Nanobody substitutions against a bacterial cytidyltransferase-like domain-containing protein

The target is a bacterial cytidyltransferase-like domain-containing protein: MIVVAVSGGFDPLHVGHLRSIKEAAKLGDKFMVILTRDDQLIQKKGYCFMPYEERKEILESIEGVDIVVPNVDAGITSNESLKYYRPDIFAKGGDRTEDNMPEIEKTTCKKIGCKIVYGVGGEKIQSSSWLVKKSTEQRNKVLVTAK

The starting nanobody, numbered sequentially along its chain: EVQLVESGGGLVQPGGSLRLSCAASGFTFDSSDAIHWVRRAPGKGEELVARLLLFFGSTYYADSVKGRFTISADISKNTAYLQMNSLRVEDTAVYYCARNDITSEEFNPGLNFDHWGQGTLVTVSS

Backbone model:
């Protein structure tokens, strides 16, 4: 049994995430999401768009997602999570390369026998931060035009 | 009431075997559970002996027991097991069964478990 993991906030979920999940799920027999906690999102990006339990329920509803577990790191990496959950494949999205991935995660994956697969889901076509920013810009444009 | 009840402890000679059982009541083991065996030897702190992640069937063993102990579960009996072979004097301890819901946001992989049993004593002596 080959277990594939992805990690992320999915805050909010978007079509790029769905494509990555579908592609990553084909790499093995079981698929898990290591889901960023609310406090980690606030530390990383200054806000939490959607609470953990809601993000978990949404992800659990996606065909191909077998389990959703919390990231157990104190910081913003997945290093301790990888040590604990020990997936066989750790799939990374389209903007991640060997050169920009945290060294500690690469070292951990080597020690536990976890293969890292980069570029899953193709080129980055969406981000949760772009969606949040774009909605604010669109609202501001409407308010200015209506004056 | 949620309970974990350990049994199967006792006195055994070095080189012998025991099988510990952990019967759950008040809830049913399912794929969200991590099941653990933790031991406390006389004058020592707690040591994680074994862990079973039910969803994946994956296991962890402490180096001191690797190759000798096997954790398993029978979901139809709502019971987890620790098969202990080639027992040594240093395996003498009270053995506890413990469980977490690994899907909870509050989940922490340390020795802070949602539920613990009362423990069962294993004594390995000539």
């Amino acid at each position: 049994m080959i277990v594939v993991a992805v990690s992320g906030g999915f805050d909010p979920l978007h079509v790029g995430h769905l494509r990555s999940i579908k592609e990553a799920a084909k790499l093995g027999d079981k698929f898990m999401v290591i889901l960023t906690r609310d406090d980690q999102l606030i530390q990383k990006k200054g806000y939490c768009f959607m609470p953990y339990e809601e993000r978990k329920e949404i992800l659990e509803s996606i065909e191909g997602v077998d389990i959703v577990v919390p990231n157990v790191d104190a910081g913003i990496t997945s290093n301790e999570s990888l040590k604990y959950y020990r997936p066989d494949i750790f799939a990374k999205g389209g903007d991640r390369t060997e050169d920009n991935m945290p060294e500690i995660e690469k070292t951990t994956c080597k020690k536990i026998g976890c293969k890292i697969v980069y570029g899953v889901g193709g080129e980055k076509i969406q981000s949760s931060s772009w969606l949040v920013k774009k909605s604010t810009e669109q609202r501001n444009k409407v308010l200015v035009t209506a004056k | 009431e949620v309970q974990l009840v350990e049994s199967g402890g006792g006195l055994v000679q070095p080189g012998g075997s025991l099988r510990l059982s952990c019967a759950a009541s008040g809830f049913t083991f399912d794929s969200s559970d991590a099941i653990h065996w933790v031991r406390r030897a006389p004058g020592k702190g707690e040591e994680l002996v074994a862990r079973l992640l039910l969803f994946f069937g994956s296991t962890y063993y402490a180096d001191s027991v690797k190759g000798r102990f096997t954790i398993s579960a029978d979901i139809s009996k709502n019971t987890a097991y620790l098969q202990m072979n080639s027992l040594r004097v240093e395996d003498t301890a009270v053995y506890y069964c413990a469980r977490n819901d690994i899907t909870s946001e509050e989940f922490n992989p340390g020795l802070n478990f949602d539920h613990w049993g009362q423990g069962t004593l294993v004594t390995v002596s000539s």

All structures and binding outcomes here are predictions, with no experimental measurements behind them.

Candidate 1. Engineered into the starting nanobody, Thr103Tyr and Phe107Val loosen predicted binding. In this parent, Thr103 hydrogen-bonds to target Lys56 and touches Ile67, while binder Phe107 lies against target Pro70, Val72, Tyr84 and Tyr85. The candidate cannot be placed reliably on the target, and either CDR3 substitution could be responsible.

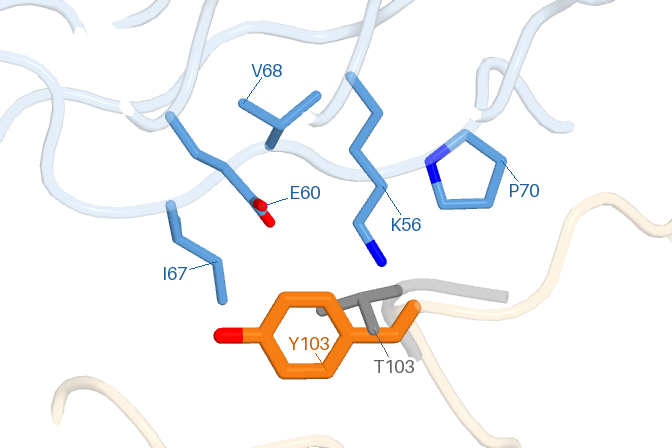
Thr103Tyr with target Lys56, Glu60, Ile67, Val68 and Pro70, showing the old side chain in gray, the new in orange and target residues in blue. Only one of the repeated predictions is pictured each time, with dashes for its possible hydrogen bonds; only those that persist from model to model count as bonds in the text.

Candidate 2. The change is Phe56Leu with Pro109Ser, and the computed verdict is destabilizing for binding. The parent's Phe56, in CDR2, covers target Val3, Met32 and Ile67, and its Pro109, in CDR3, meets target Val72 and Tyr84. Smaller or more polar residues may cover these surfaces poorly, but no dependable pose emerges to confirm that.

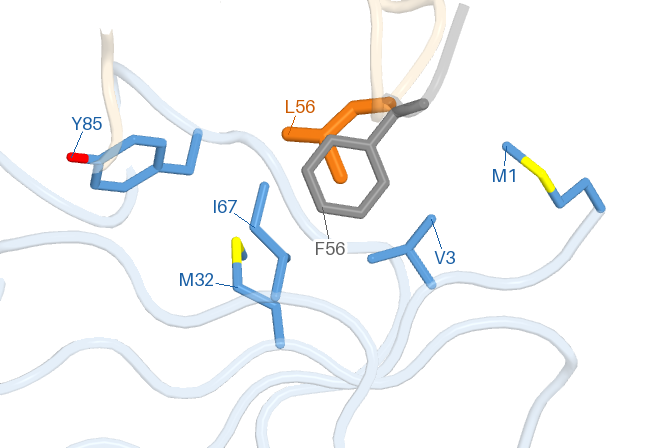
Phe56Leu with target Met1, Val3, Met32, Ile67 and Tyr85.

Candidate 3. What Arg51Tyr produces is tighter predicted binding. Both side chains at this CDR2 position rest against target Tyr84, but tyrosine also hydrogen-bonds to its backbone. Binder His36 gains a hydrogen bond to Tyr84 too, and binder Phe56 reaches target Lys30. These gains apparently outweigh a lost backbone hydrogen bond between binder Thr103 and target Lys56. This candidate becomes the parent.

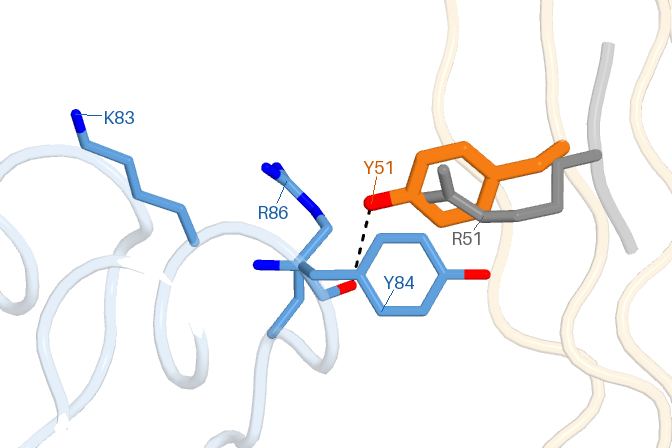
Arg51Tyr with target Lys83, Tyr84 and Arg86.

Candidate 4. Introduced into the parent, Ile102Leu weakens modelled binding. This CDR3 residue leaves target Val69 and touches Tyr84 instead. Since both side chains are hydrophobic and equal in size, isoleucine's branching probably fits Val69 better.

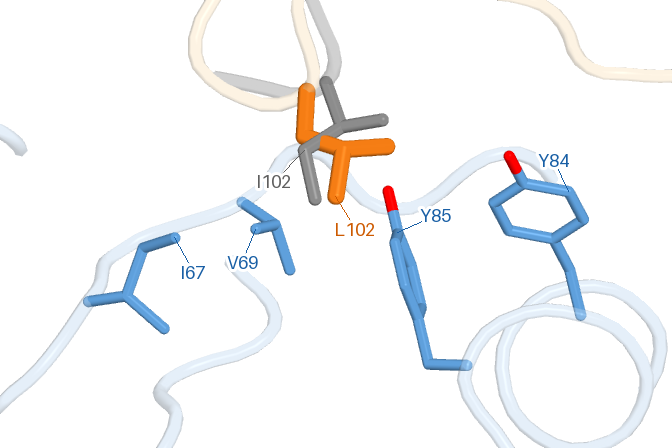
Ile102Leu with target Ile67, Val69, Tyr84 and Tyr85.

Candidate 5. For Tyr51Leu with Glu105Arg, the predicted verdict is strongly destabilizing for binding. Leu51 still touches target Tyr84 but has no hydroxyl to bond to its backbone. In CDR3, Arg105 keeps glutamate's contact with target Tyr52 while losing Arg37 and the hydrogen bond to the Asp38 backbone. Removing a negative charge near target Asp38 and Glu53 seems insufficient compensation.

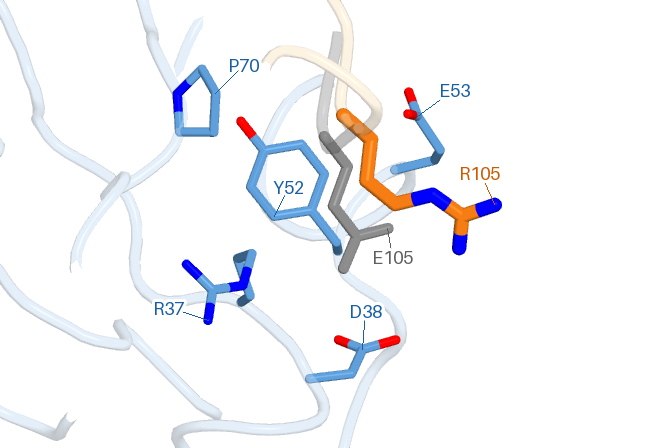
Glu105Arg with target Arg37, Asp38, Tyr52, Glu53 and Pro70.

Candidate 6. Ser104Asp and Phe107Ala together produce weaker predicted binding. Residue 104 only grazes target Pro70 either way, whereas Ala107 keeps Pro70 but gives up target Val72, Tyr84 and Tyr85. Binder Tyr51 gains a hydrogen bond to the target's Lys83 backbone, and binder Glu105 loses its bond to target Asp38. The missing ring is a plausible cause, though this pair does not isolate it.

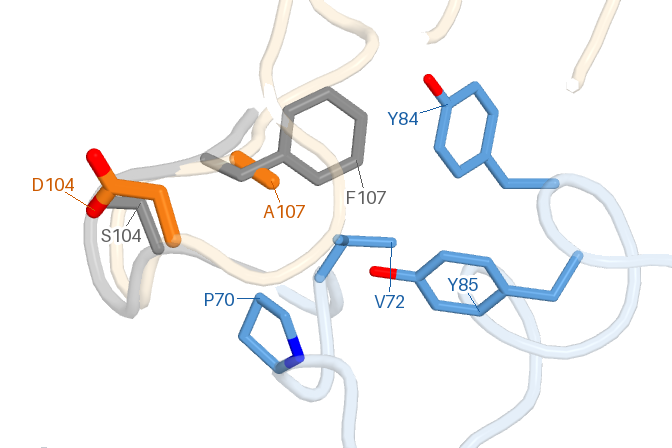
Phe107Ala and Ser104Asp with target Pro70, Val72, Tyr84 and Tyr85.

Candidate 7. Built into the parent, Thr59Glu and Ile102Glu sharply loosen computed binding. Beforehand, CDR2's Thr59 just brushes target Arg86, and binder Ile102 sits against target Val69. A carboxylate facing that hydrophobic spot would likely be costly to strip of water, but the candidate has no trustworthy pose in which to check this.

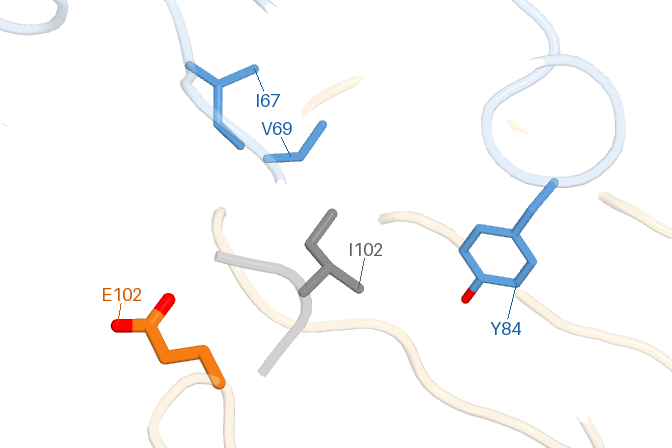
Ile102Glu, laid onto the parent's pose, with target Ile67, Val69 and Tyr84.

Candidate 8. The substitution is Leu53Thr, and it is predicted to destabilize binding severely. The parent's Leu53, in CDR2, nestles against target Tyr84 and Tyr85. With threonine, the nanobody's placement becomes uncertain; presumably a shorter, more polar side chain cannot cover those aromatic rings as well.

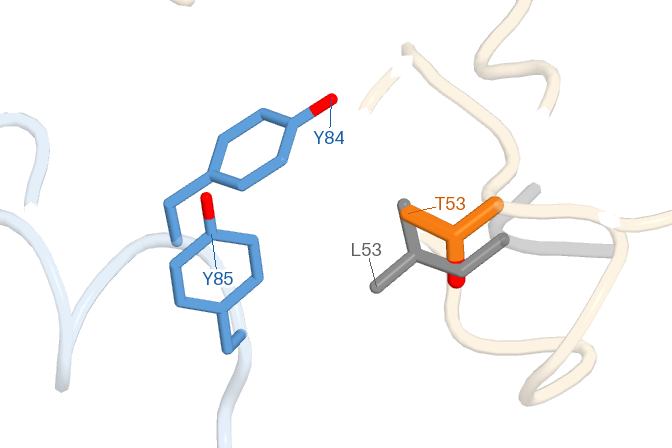
Leu53Thr with target Tyr84 and Tyr85.

Candidate 9. What Ser32Lys and Glu106Tyr produce is tighter modelled binding. Neither position, in CDR1 and CDR3 respectively, touches the target consistently before or after. Binder Thr103 regains its backbone hydrogen bond to target Lys56, which may reflect a change in loop shape, but direct contacts do not explain the gain. Both substitutions carry forward.

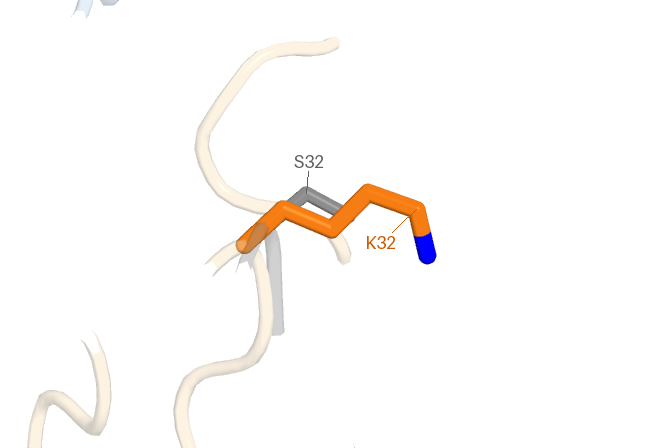
Ser32Lys, with no target residue close enough to draw.

Candidate 10. Added to the parent's CDR3, Asn108Arg and Pro109Thr tighten predicted binding. Asn108 has no lasting target contact, whereas Arg108 lies against target Arg37. Arginines can stack despite their like charges, which may help here. Thr109 retains proline's contacts with target Val72 and Tyr84. The pair shares the credit, and this candidate becomes the parent.

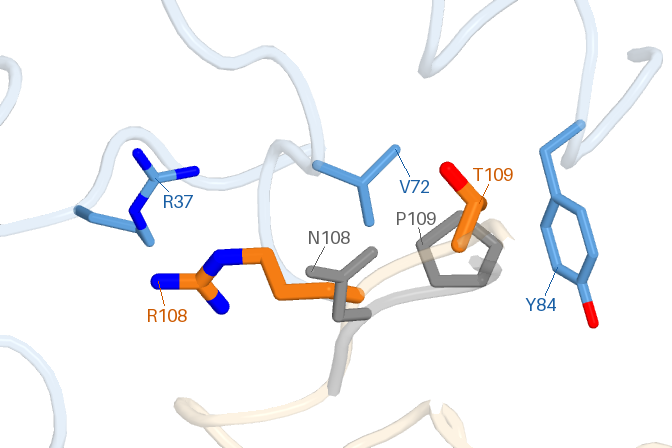
Asn108Arg and Pro109Thr with target Arg37, Val72 and Tyr84.

Candidate 11. For Glu105Tyr with Thr109Val, the computed verdict is roughly neutral for binding. In this parent, Glu105 touches target Tyr52 and sits near the acidic Asp38 and Glu53. Tyrosine sheds the charge, keeps Tyr52, reaches target Arg37 and hydrogen-bonds to the Asp38 backbone. Binder Val109 still meets target Val72 and Tyr84. The added contacts bring no clear benefit, so the parent stays.

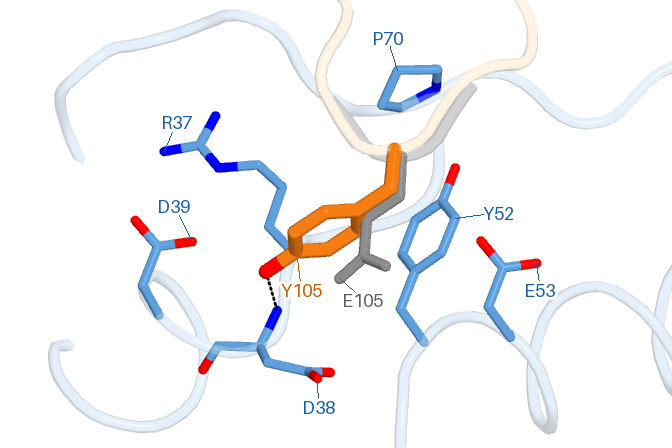
Glu105Tyr with target Arg37, Asp38, Asp39, Tyr52 and Glu53.

Candidate 12. The reversions Tyr51Arg and Arg108Asn produce much weaker predicted binding. Arg51 touches and hydrogen-bonds to target Tyr84 but misses its backbone, while Asn108 lets go of target Arg37. Binder His36, Leu53 and Phe56 lose their links to target Tyr84, Tyr85 and Lys30, respectively. New contacts from binder Phe56, Ile102 and Thr103 apparently do not make up the difference.

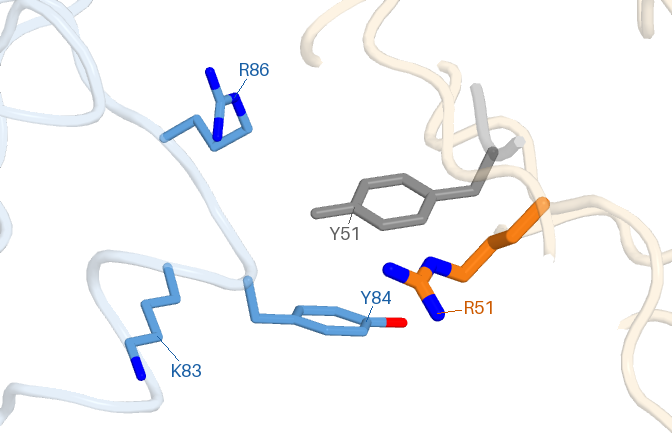
Tyr51Arg with target Lys83, Tyr84 and Arg86.

Candidate 13. Engineered into the parent alone, Phe107Val loosens modelled binding. Valine keeps target Pro70 and Val72 but falls short of Tyr84 and Tyr85, suggesting that the ring is needed to span this patch. Target Arg37 also trades its contact with binder Arg108 for one with Glu105.

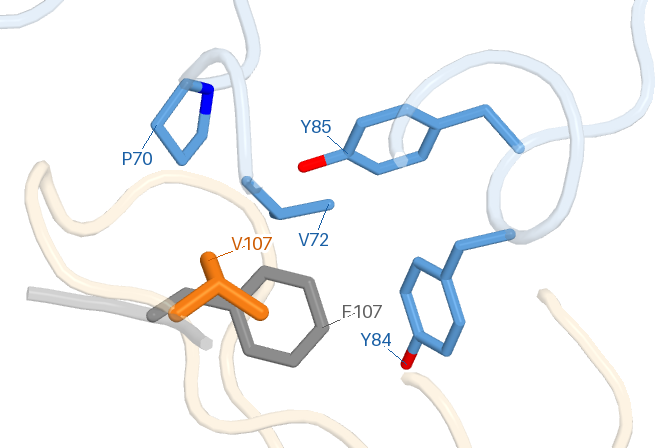
Phe107Val with target Pro70, Val72, Tyr84 and Tyr85.

Candidate 14. The change is Thr59Ser with Thr103Leu, and the expected effect on binding is destabilizing. Residue 59 still only skims target Arg86. Leu103 stays against target Ile67 but loses the backbone hydrogen bond to Lys56, while binder Arg108 picks up target Val72. The lost bond is a reasonable suspect, although neither substitution is tested alone.

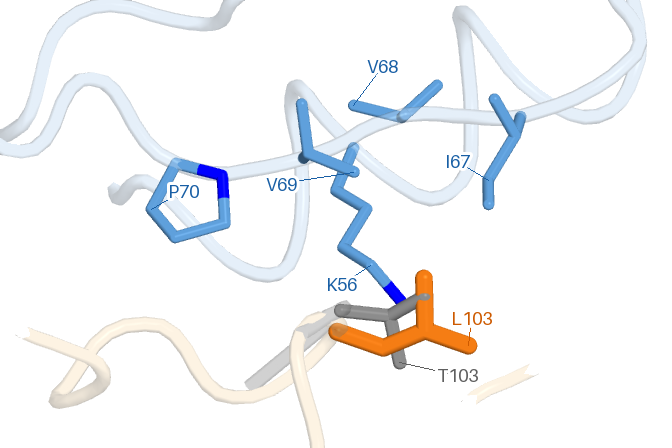
Thr103Leu with target Lys56, Ile67, Val68, Val69 and Pro70.

Candidate 15. What Arg108Glu produces is far weaker predicted binding. You might expect glutamate to pair with target Arg37, yet it forms no persistent target contact, much like asparagine at this position. Arginine's reach and flat packing surface seem to matter more here than charge complementarity.

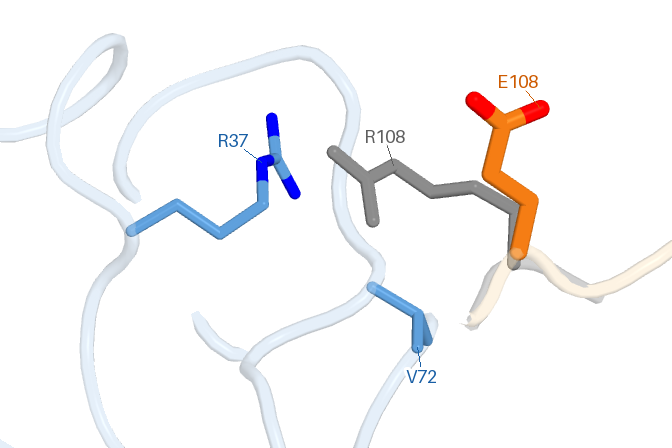
Arg108Glu with target Arg37 and Val72.

The best design is candidate 10, which carries Ser32Lys, Arg51Tyr, Glu106Tyr, Asn108Arg and Pro109Thr. Its interface is modelled with confidence, and its predicted binding is far better than the starting nanobody's.

Final sequence: EVQLVESGGGLVQPGGSLRLSCAASGFTFDSKDAIHWVRRAPGKGEELVAYLLLFFGSTYYADSVKGRFTISADISKNTAYLQMNSLRVEDTAVYYCARNDITSEYFRTGLNFDHWGQGTLVTVSS

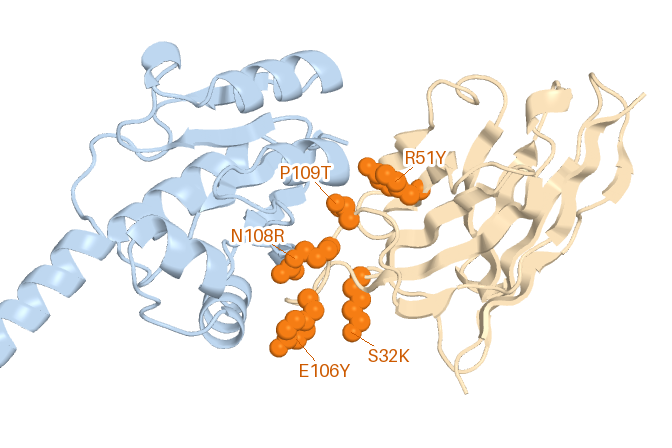
The final complex, with the target pale blue, the binder pale orange and side chains that differ from the start as orange spheres.

The predictions favor a binder that surrounds target Tyr84. That means tyrosine at binder position 51 to hydrogen-bond to its backbone, supported by His36, with leucine at 53 and phenylalanine at 107 covering target Tyr84 and Tyr85. In CDR3, they also favor isoleucine at 102 against target Val69, arginine at 108 against target Arg37, and probably threonine at 103 beside target Lys56. Binder Phe55 and Phe56 cover the surface around target Ile67, though neither is tested alone. Positions 105 and 109 look more tolerant, accepting tyrosine and valine together.

Avoid shrinking the hydrophobic side chains at 53 and 107, or treating leucine as interchangeable with isoleucine at 102. Avoid choosing residues by charge alone, too: the candidates with arginine at 105 or glutamate at 108 look complementary on paper, yet both are predicted to bind far more weakly.